# Fitting a minibinder to an LlaBIII-type specificity domain protein

This site posed a problem of mixed chemistry. Leucines and aromatic rings, spread over helices and loops, lay among charged side chains and backbone groups. Covering the oily surface without stranding a polar group would require both the right shape and well-placed hydrogen bonds.

The target was a bacterial protein containing the C-terminal specificity domain of the Type ISP restriction-modification enzyme LlaBIII: MSAATALFYHSLAVLHAPAYRTANAGALRQDWPRIPLPATRAALLASAELGQQVAALLDSERPVAGVSSGELRSELRPIAILSVVGGGQINPDAGDLDLTVGWGYAGRGGITMPAKGRVVERAVSDAEHCPELGLNPGGATLDIYLNDKVYWRNVPPVVWAYTIGGYQVLKKWLSYRERTLLGRGLSVAEAREVQAIARRIAALLLMGAQLDTNYQAVAAETYPQ

The starting design was a helical minibinder of 63 residues: MLDLEEFFKIMEILAKIAKNNPEFLKSLYKKGLKVLKAFGIAQGEEELEKAEKRLREIFEKYS

Predicted complex (target, then binder):
Amino acid sequence: MSAATALFYHSLAVLHAPAYRTANAGALRQDWPRIPLPATRAALLASAELGQQVAALLDSERPVAGVSSGELRSELRPIAILSVVGGGQINPDAGDLDLTVGWGYAGRGGITMPAKGRVVERAVSDAEHCPELGLNPGGATLDIYLNDKVYWRNVPPVVWAYTIGGYQVLKKWLSYRERTLLGRGLSVAEAREVQAIARRIAALLLMGAQLDTNYQAVAAETYPQ
Amino acid sequence: MLDLEEFFKIMEILAKIAKNNPEFLKSLYKKGLKVLKAFGIAQGEEELEKAEKRLREIFEKYS
Repeated sequence: MSAATALFYHSLAVLHAPAYRTANAGALRQDWPRIPLPATRAALLASAELGQQVAALLDSERPVAGVSSGELRSELRPIAILSVVGGGQINPDAGDLDLTVGWGYAGRGGITMPAKGRVVERAVSDAEHCPELGLNPGGATLDIYLNDKVYWRNVPPVVWAYTIGGYQVLKKWLSYRERTLLGRGLSVAEAREVQAIARRIAALLLMGAQLDTNYQAVAAETYPQ
Repeated sequence: MLDLEEFFKIMEILAKIAKNNPEFLKSLYKKGLKVLKAFGIAQGEEELEKAEKRLREIFEKYS
């Protein structure tokens, strides 16, 4: 791995460390003083390995074992389960995968404008508990509706709130695919893609402790006397 | 979350480090572009197009 490539992945790992976000939120600088430089090549490569995992999760075209391929990690299994109100089967030919609850509309100039959709808060069930994702006994999770019949059950609020460049990832994905914009309902593959994105975001957030340990170790090694 | 302003500043620093190495610049640009398209946030969006243009301009500056 070249030094430039290792620095790219190291930077990506630090950018996603919760402790880095807390300490450095909103800072605008012309140079690179906020990303600590590892004191050794071994520390750089260890950090870059975490950054490669972050990059793989961000890239929806890249399979990630236990997250998007293979046997799912147990903590991810209950996330964003495609479900029917009252139970039963999903029939796409009956419009069951149509997005009709106001996820998006055509704005001025044909630019897609995100809207509120239908997000329903409910109590976390026993099977959904995951303290690392904020899913605790007595707490709340979100059900995200396609229409009056079909929803993705258990999208953790921290997953729903995840943003890139100020835009909520899941909400933005849905905003392009309102039935009146798309001209059709979702395919089965598209409905499963929402689940995959939610699980990738969850896996990224679950790396938080590892990313913080790395960030703190690199930061400690950049303060020689 | 991913703060794109911080991301762009980091990309510019990395492009400067890779200055005069076309192979590294091309590799870093492709990696940066993948991040901008994270989770299949695709296509046609004016804000995404501006972000891609900004990344291209950063890397052209050091080519």

All structures and effects on binding here were computed, not measured, and may be mistaken. Each mutant was made from the current lead, the best design so far, and compared with it. Substitutions always refer to the binder.

## 1. Positions 13, 31 and 38

The first mutant combined I13->R, K31->V and A38->L, and the predicted effect was strongly negative. On helix 1, I13 had rested against target W32. On helix 2, K31 had lain along target F8 and Y9, and A38 against target L58. The mutant could not be placed reliably. Adding charge at a hydrophobic contact may have hurt, but no substitution could be singled out.

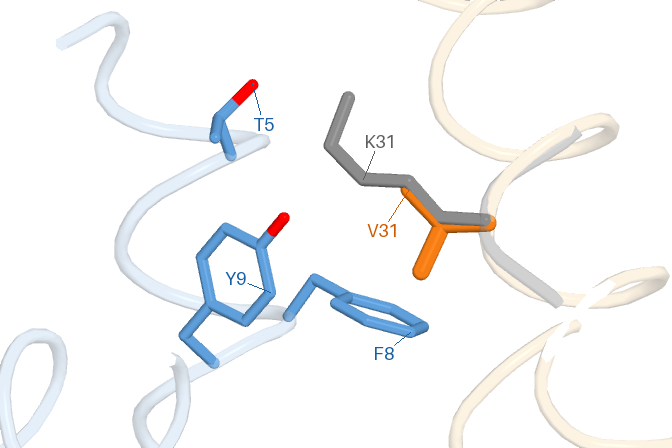
K31->V near target T5, F8 and Y9, overlaid on the earlier pose, with the old side chain gray, the new one orange and target residues blue. Only one of the repeated predictions is pictured each time, with dashes for its possible hydrogen bonds; some don't hold up in repeat predictions, and the text doesn't count them.

## 2. Positions 28 and 38

L28->M and A38->W, both on helix 2, had a large negative predicted effect. M28 kept leucine's contact with target F8 but lost target A4. W38 reached beyond target L58 to Y162, I164, R200 and I201, hydrogen-bonding to Y162. Binder F39 had occupied that same pocket, so the tryptophan may have competed with its neighbor. Binder L2 and L4 also lost target I164.

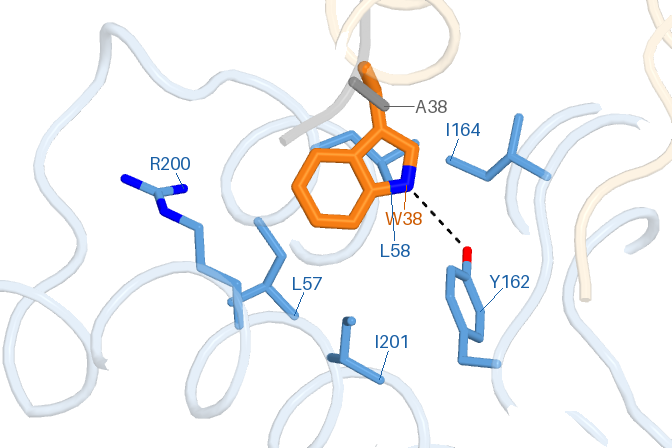
A38->W among target L58, Y162, I164, R200 and I201.

## 3. Positions 1 and 10

With M1->F and I10->V, the predicted effect was positive. The N-terminal methionine had only grazed the target, whereas F1 settled against target R21 and T163. On helix 1, the smaller V10 kept target L15 and I35 and traded S11 for P33. Either might have improved the fit, and both entered the current lead.

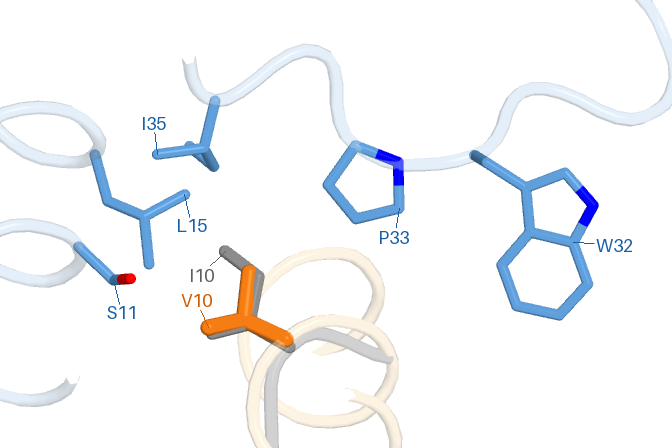
I10->V beside target S11, L15, P33 and I35.

## 4. Position 27

S27->E, alone on helix 2, gave a positive predicted effect. Serine had hardly reached target T5, but glutamate hydrogen-bonded to target S2 and T5. Its length probably brought the carboxylate within range of their hydrogen-bond donors. Elsewhere, binder Q43 gained target K172 while binder E47 lost target Y167. E27 was carried forward.

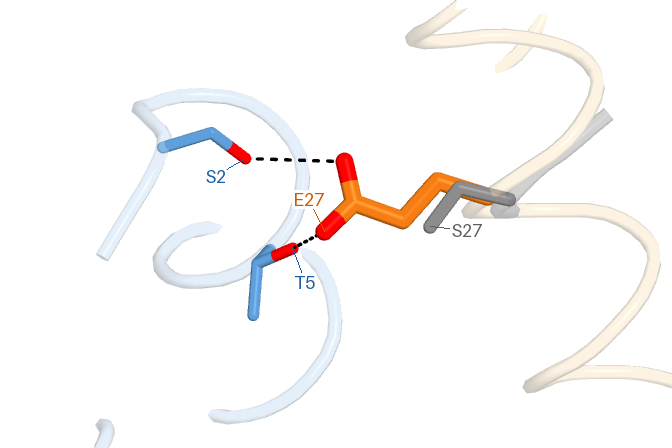
S27->E next to target S2 and T5.

## 5. Positions 1, 27 and 34

The reversions F1->M and E27->S came with K34->A, and the predicted effect was negative. M1 touched target T163 but lost R21, and S27 gave up the hydrogen bonds to target S2 and T5. On helix 2, alanine could not replace K34's salt bridges to target D59 and E61. The result agreed with the earlier benefit of E27, though any of these losses could have contributed.

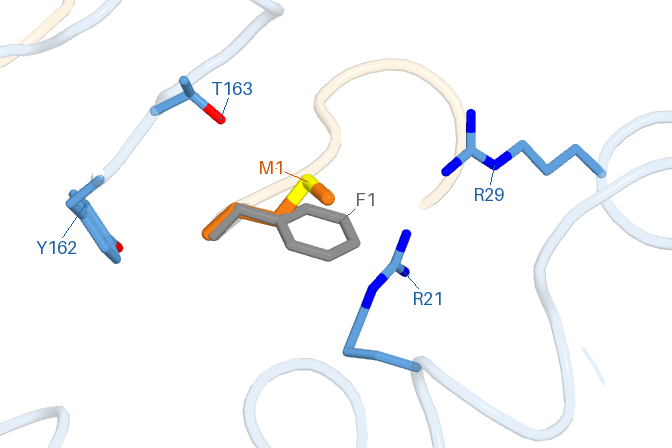
F1->M near target R21, Y162 and T163.

## 6. Positions 1 and 8

F1->G with F8->L was predicted to be about neutral. Without the ring, position 1 only brushed target R21, T163 and their neighbors. Binder position 8, on helix 1, had no lasting target contact with either side chain. A new salt bridge from binder E45 to target K172 replaced one from binder E47. The current lead stayed, although its F1 ring now looked dispensable.

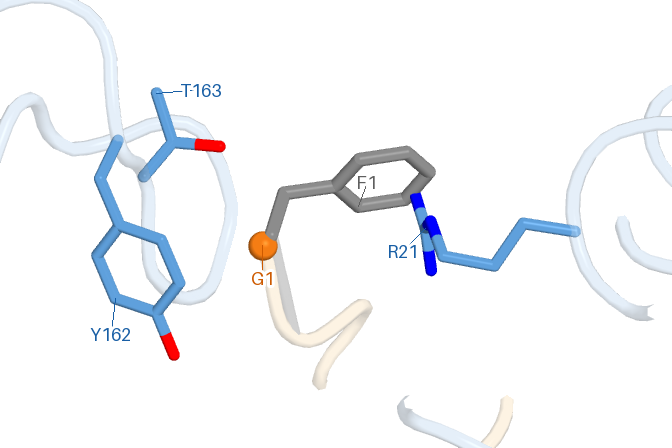
F1->G near target R21, Y162 and T163.

## 7. Positions 2 and 39

For L2->Y with F39->S, the predicted effect was sharply negative. L2, in the N-terminal loop, had touched target H16 and I164 while its backbone paired with T163 and G165. F39, on helix 2, had filled a pocket including target L58, Y162, I164, V169 and I201. No dependable binding arrangement remained. A small polar serine would leave that pocket largely empty, a plausible cause, although Y2 was not tested separately.

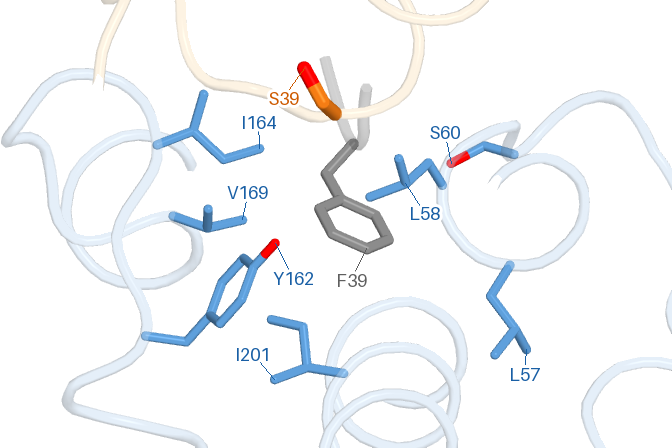
F39->S among target L58, Y162, I164, V169 and I201, overlaid on the earlier pose.

## 8. Positions 9 and 28

Pairing K9->E with L28->R produced a strongly negative predicted effect. K9, on helix 1, had lain against target W32 and P33, and binder L28 against target A4 and F8. The mutant's position on the target was uncertain. Reversing one charge and putting another on a hydrophobic patch could each have been costly.

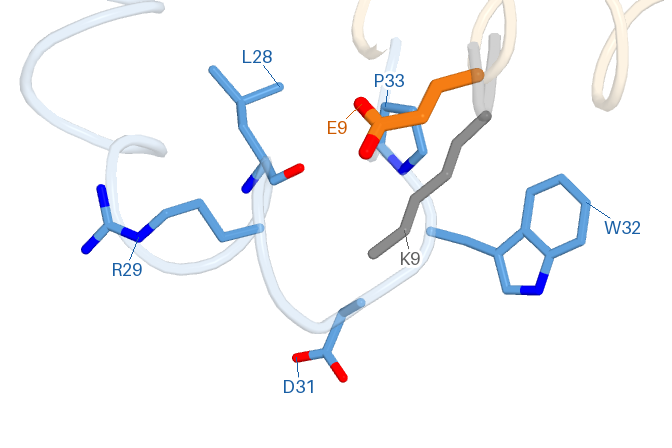
K9->E near target L28, R29, D31, W32 and P33.

## 9. Positions 6 and 14

E6->K and L14->Y, both on helix 1, were strongly negative in their predicted effect. E6 had formed a salt bridge with target R21 and a hydrogen bond with target Y20, while L14 had nestled against target L7 and F8. No trustworthy complex emerged. Lysine would face a like charge, and tyrosine might have crowded the space that leucine had filled.

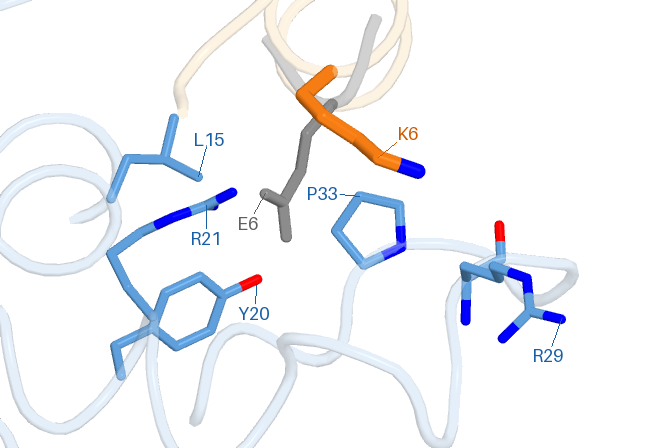
E6->K near target L15, Y20 and R21, overlaid on the earlier pose.

## 10. Positions 11, 27 and 39

Together, M11->W, E27->N and F39->H had a large negative predicted effect, leaving the binder's placement unresolved. M11, on helix 1, had touched target F8, where tryptophan would need more room. Asparagine lacked the reach and charge of E27 at target S2 and T5. Histidine offered a polar ring to F39's largely hydrophobic pocket. Each was a possible cause.

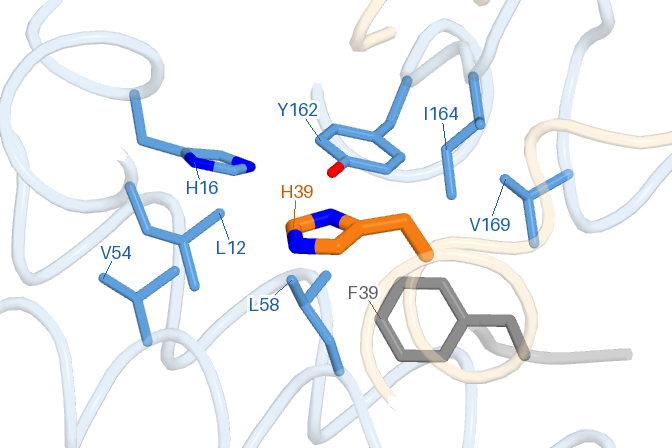
F39->H near target L58, Y162, I164 and V169, overlaid on the earlier pose.

## 11. Positions 1, 8 and 35

F1->G and F8->L returned alongside V35->S, and the predicted effect was positive. G1 now hydrogen-bonded through its backbone to target R21 and the backbone of T163, while L8 still made no stable contact. On helix 2, S35 kept valine's contact with target F8 but lost L12. Binder K9 gained a hydrogen bond to the backbone of target L28, and binder L2 and L4 lost target I164.

Only V35->S distinguished this mutant from mutant 6, so it made the difference in that background. Its own contacts did not explain why, though a smaller side chain may have let the binder settle differently. All three substitutions joined the current lead.

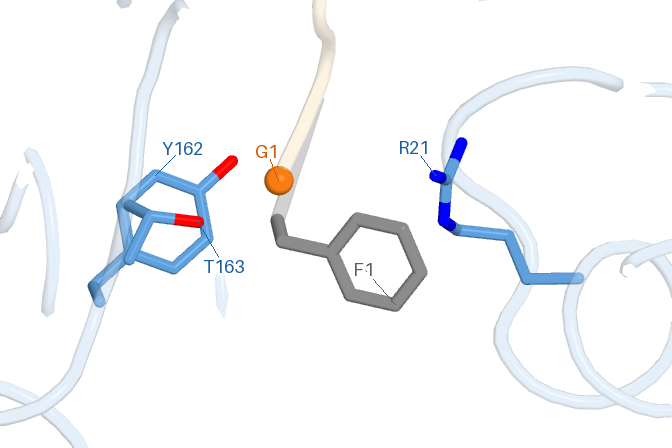
F1->G beside target R21, Y162 and T163.

## 12. Position 6

By itself, E6->Y had a strongly negative predicted effect. Glutamate had paired with target R21 and touched target L28, and with tyrosine no convincing complex was found. Since the lysine mutant had also fared badly, the likeliest reading was that this position needed a negative charge facing the arginine, although tyrosine's bulk may also have mattered.

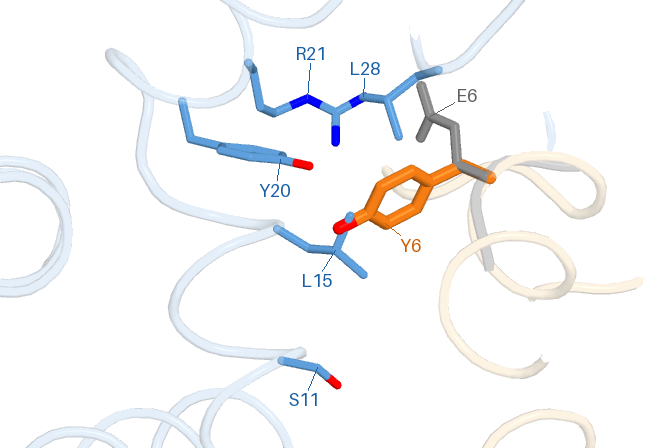
E6->Y near target L15, Y20, R21 and L28, overlaid on the earlier pose.

## 13. Positions 9, 24 and 27

The predicted effect of K9->R, F24->M and E27->D was negative. R9 still touched target P33 but lost lysine's hydrogen bonds to the backbone of target L28, R29 and D31. On helix 2, M24 preserved phenylalanine's contacts with target A3, A4 and L7, while the shorter D27 lost the hydrogen bonds to target S2 and T5. Both charges were conserved, suggesting that reach and geometry mattered too.

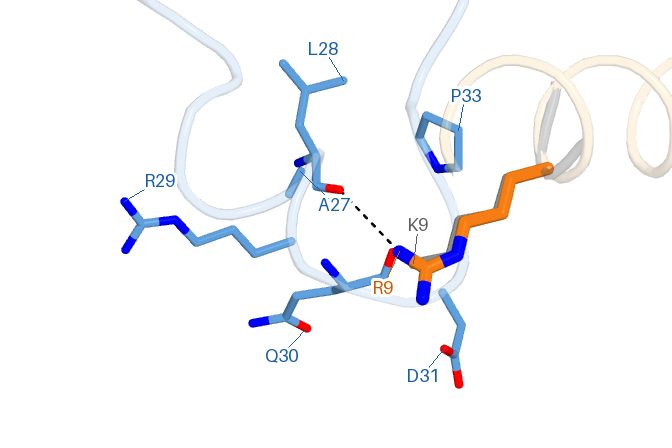
K9->R beside target L28, R29, D31 and P33.

## 14. Position 38

A38->T made little predicted difference. Alanine had sat against target D59, whereas threonine only skimmed target L58 and D59, and binder S35 lost target F8. A modest increase in size seemed tolerable here but added nothing, so the current lead kept alanine.

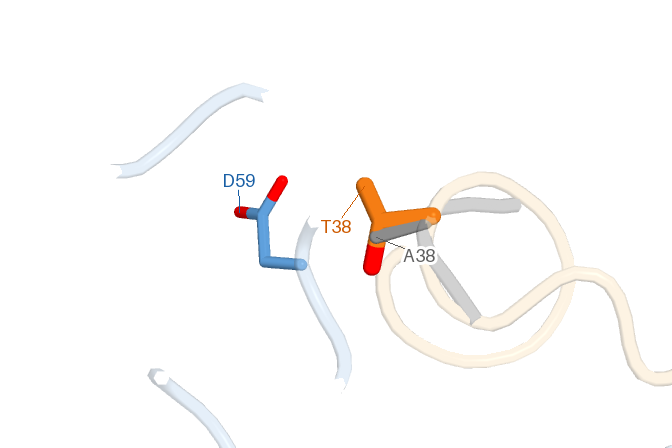
A38->T next to target D59.

## 15. Positions 3, 27 and 31

D3->A, E27->L and K31->S gave a heavily negative predicted effect. D3, in the N-terminal loop, had touched target G165, and K31 had stretched across target T5 and F8. The mutant had no well-defined place on the target. Leucine could not supply E27's side-chain hydrogen bonds, and serine would cover less surface than lysine, so the losses may have compounded.

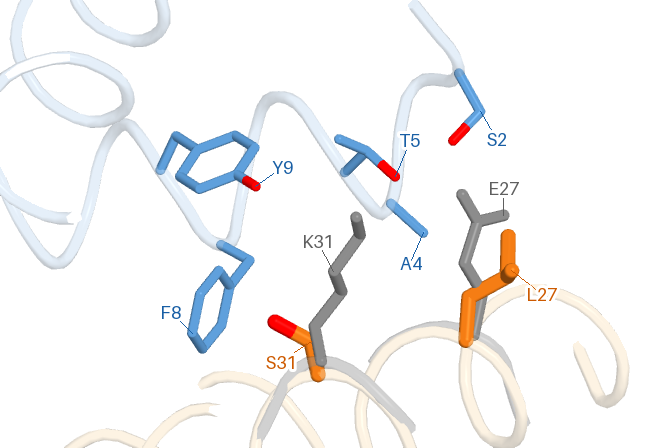
E27->L and K31->S near target S2, A4, T5, F8 and Y9, overlaid on the earlier pose.

## 16. Positions 13 and 43

With I13->Y and Q43->M, the predicted effect was strongly negative. Y13 kept target W32 and P33 but lost isoleucine's contact with I35. In the loop after helix 2, Q43 had hydrogen-bonded to the backbone of target I164 and touched Y167 and K172, whereas methionine only grazed K172. The N-terminal contacts also shifted, with G1 losing its backbone bond to target T163. Losing the glutamine amide plausibly hurt, but its share was not isolated.

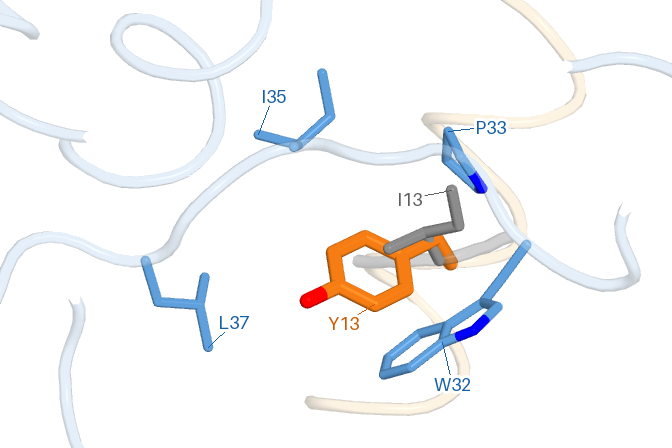
I13->Y beside target W32, P33, I35 and L37.

## What the target wants from a binder

Mutant 11 was the best design overall, carrying M1->G, F8->L, I10->V, S27->E and V35->S. It was predicted to be far better than the start, with a confidently modelled interface.

Its sequence was: GLDLEEFLKVMEILAKIAKNNPEFLKELYKKGLKSLKAFGIAQGEEELEKAEKRLREIFEKYS

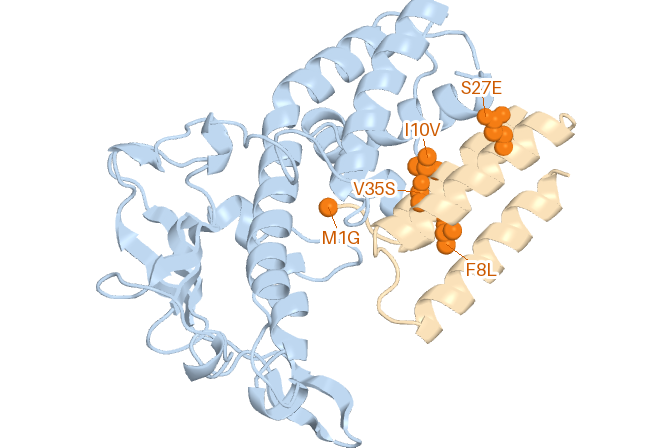
The final complex, with the target pale blue, the binder pale orange and side chains that differ from the start as orange spheres.

The predictions favored a hydrophobic center. Binder M11, L14 and L28 gathered around target F8, V10 and I13 met target I35, and F24 covered target A3, A4 and L7. F39 ended up against target L12, A55 and L58. Support for these residues came from their contacts and from combined substitutions, so their individual importance remained uncertain.

Around that center, the predictions favored precisely placed polar groups. The clearest cases were glutamate at 6 for target R21 and glutamate at 27 for target S2 and T5. Lysine at 9 and glutamine at 43 bonded to the target's backbone, as did the binder's N-terminal backbone, while K31 lay across target T5 and F8. Small residues suited positions 35 and 38, with serine at 35 favored in the G1 and L8 background.

The predictions argued against losing the acid at 6 or shortening the side chain at 27. More tentatively, they disfavored charge at 13 or 28, polar replacements for F39, and bulky aromatic rings at 11, 13, 14 or 38.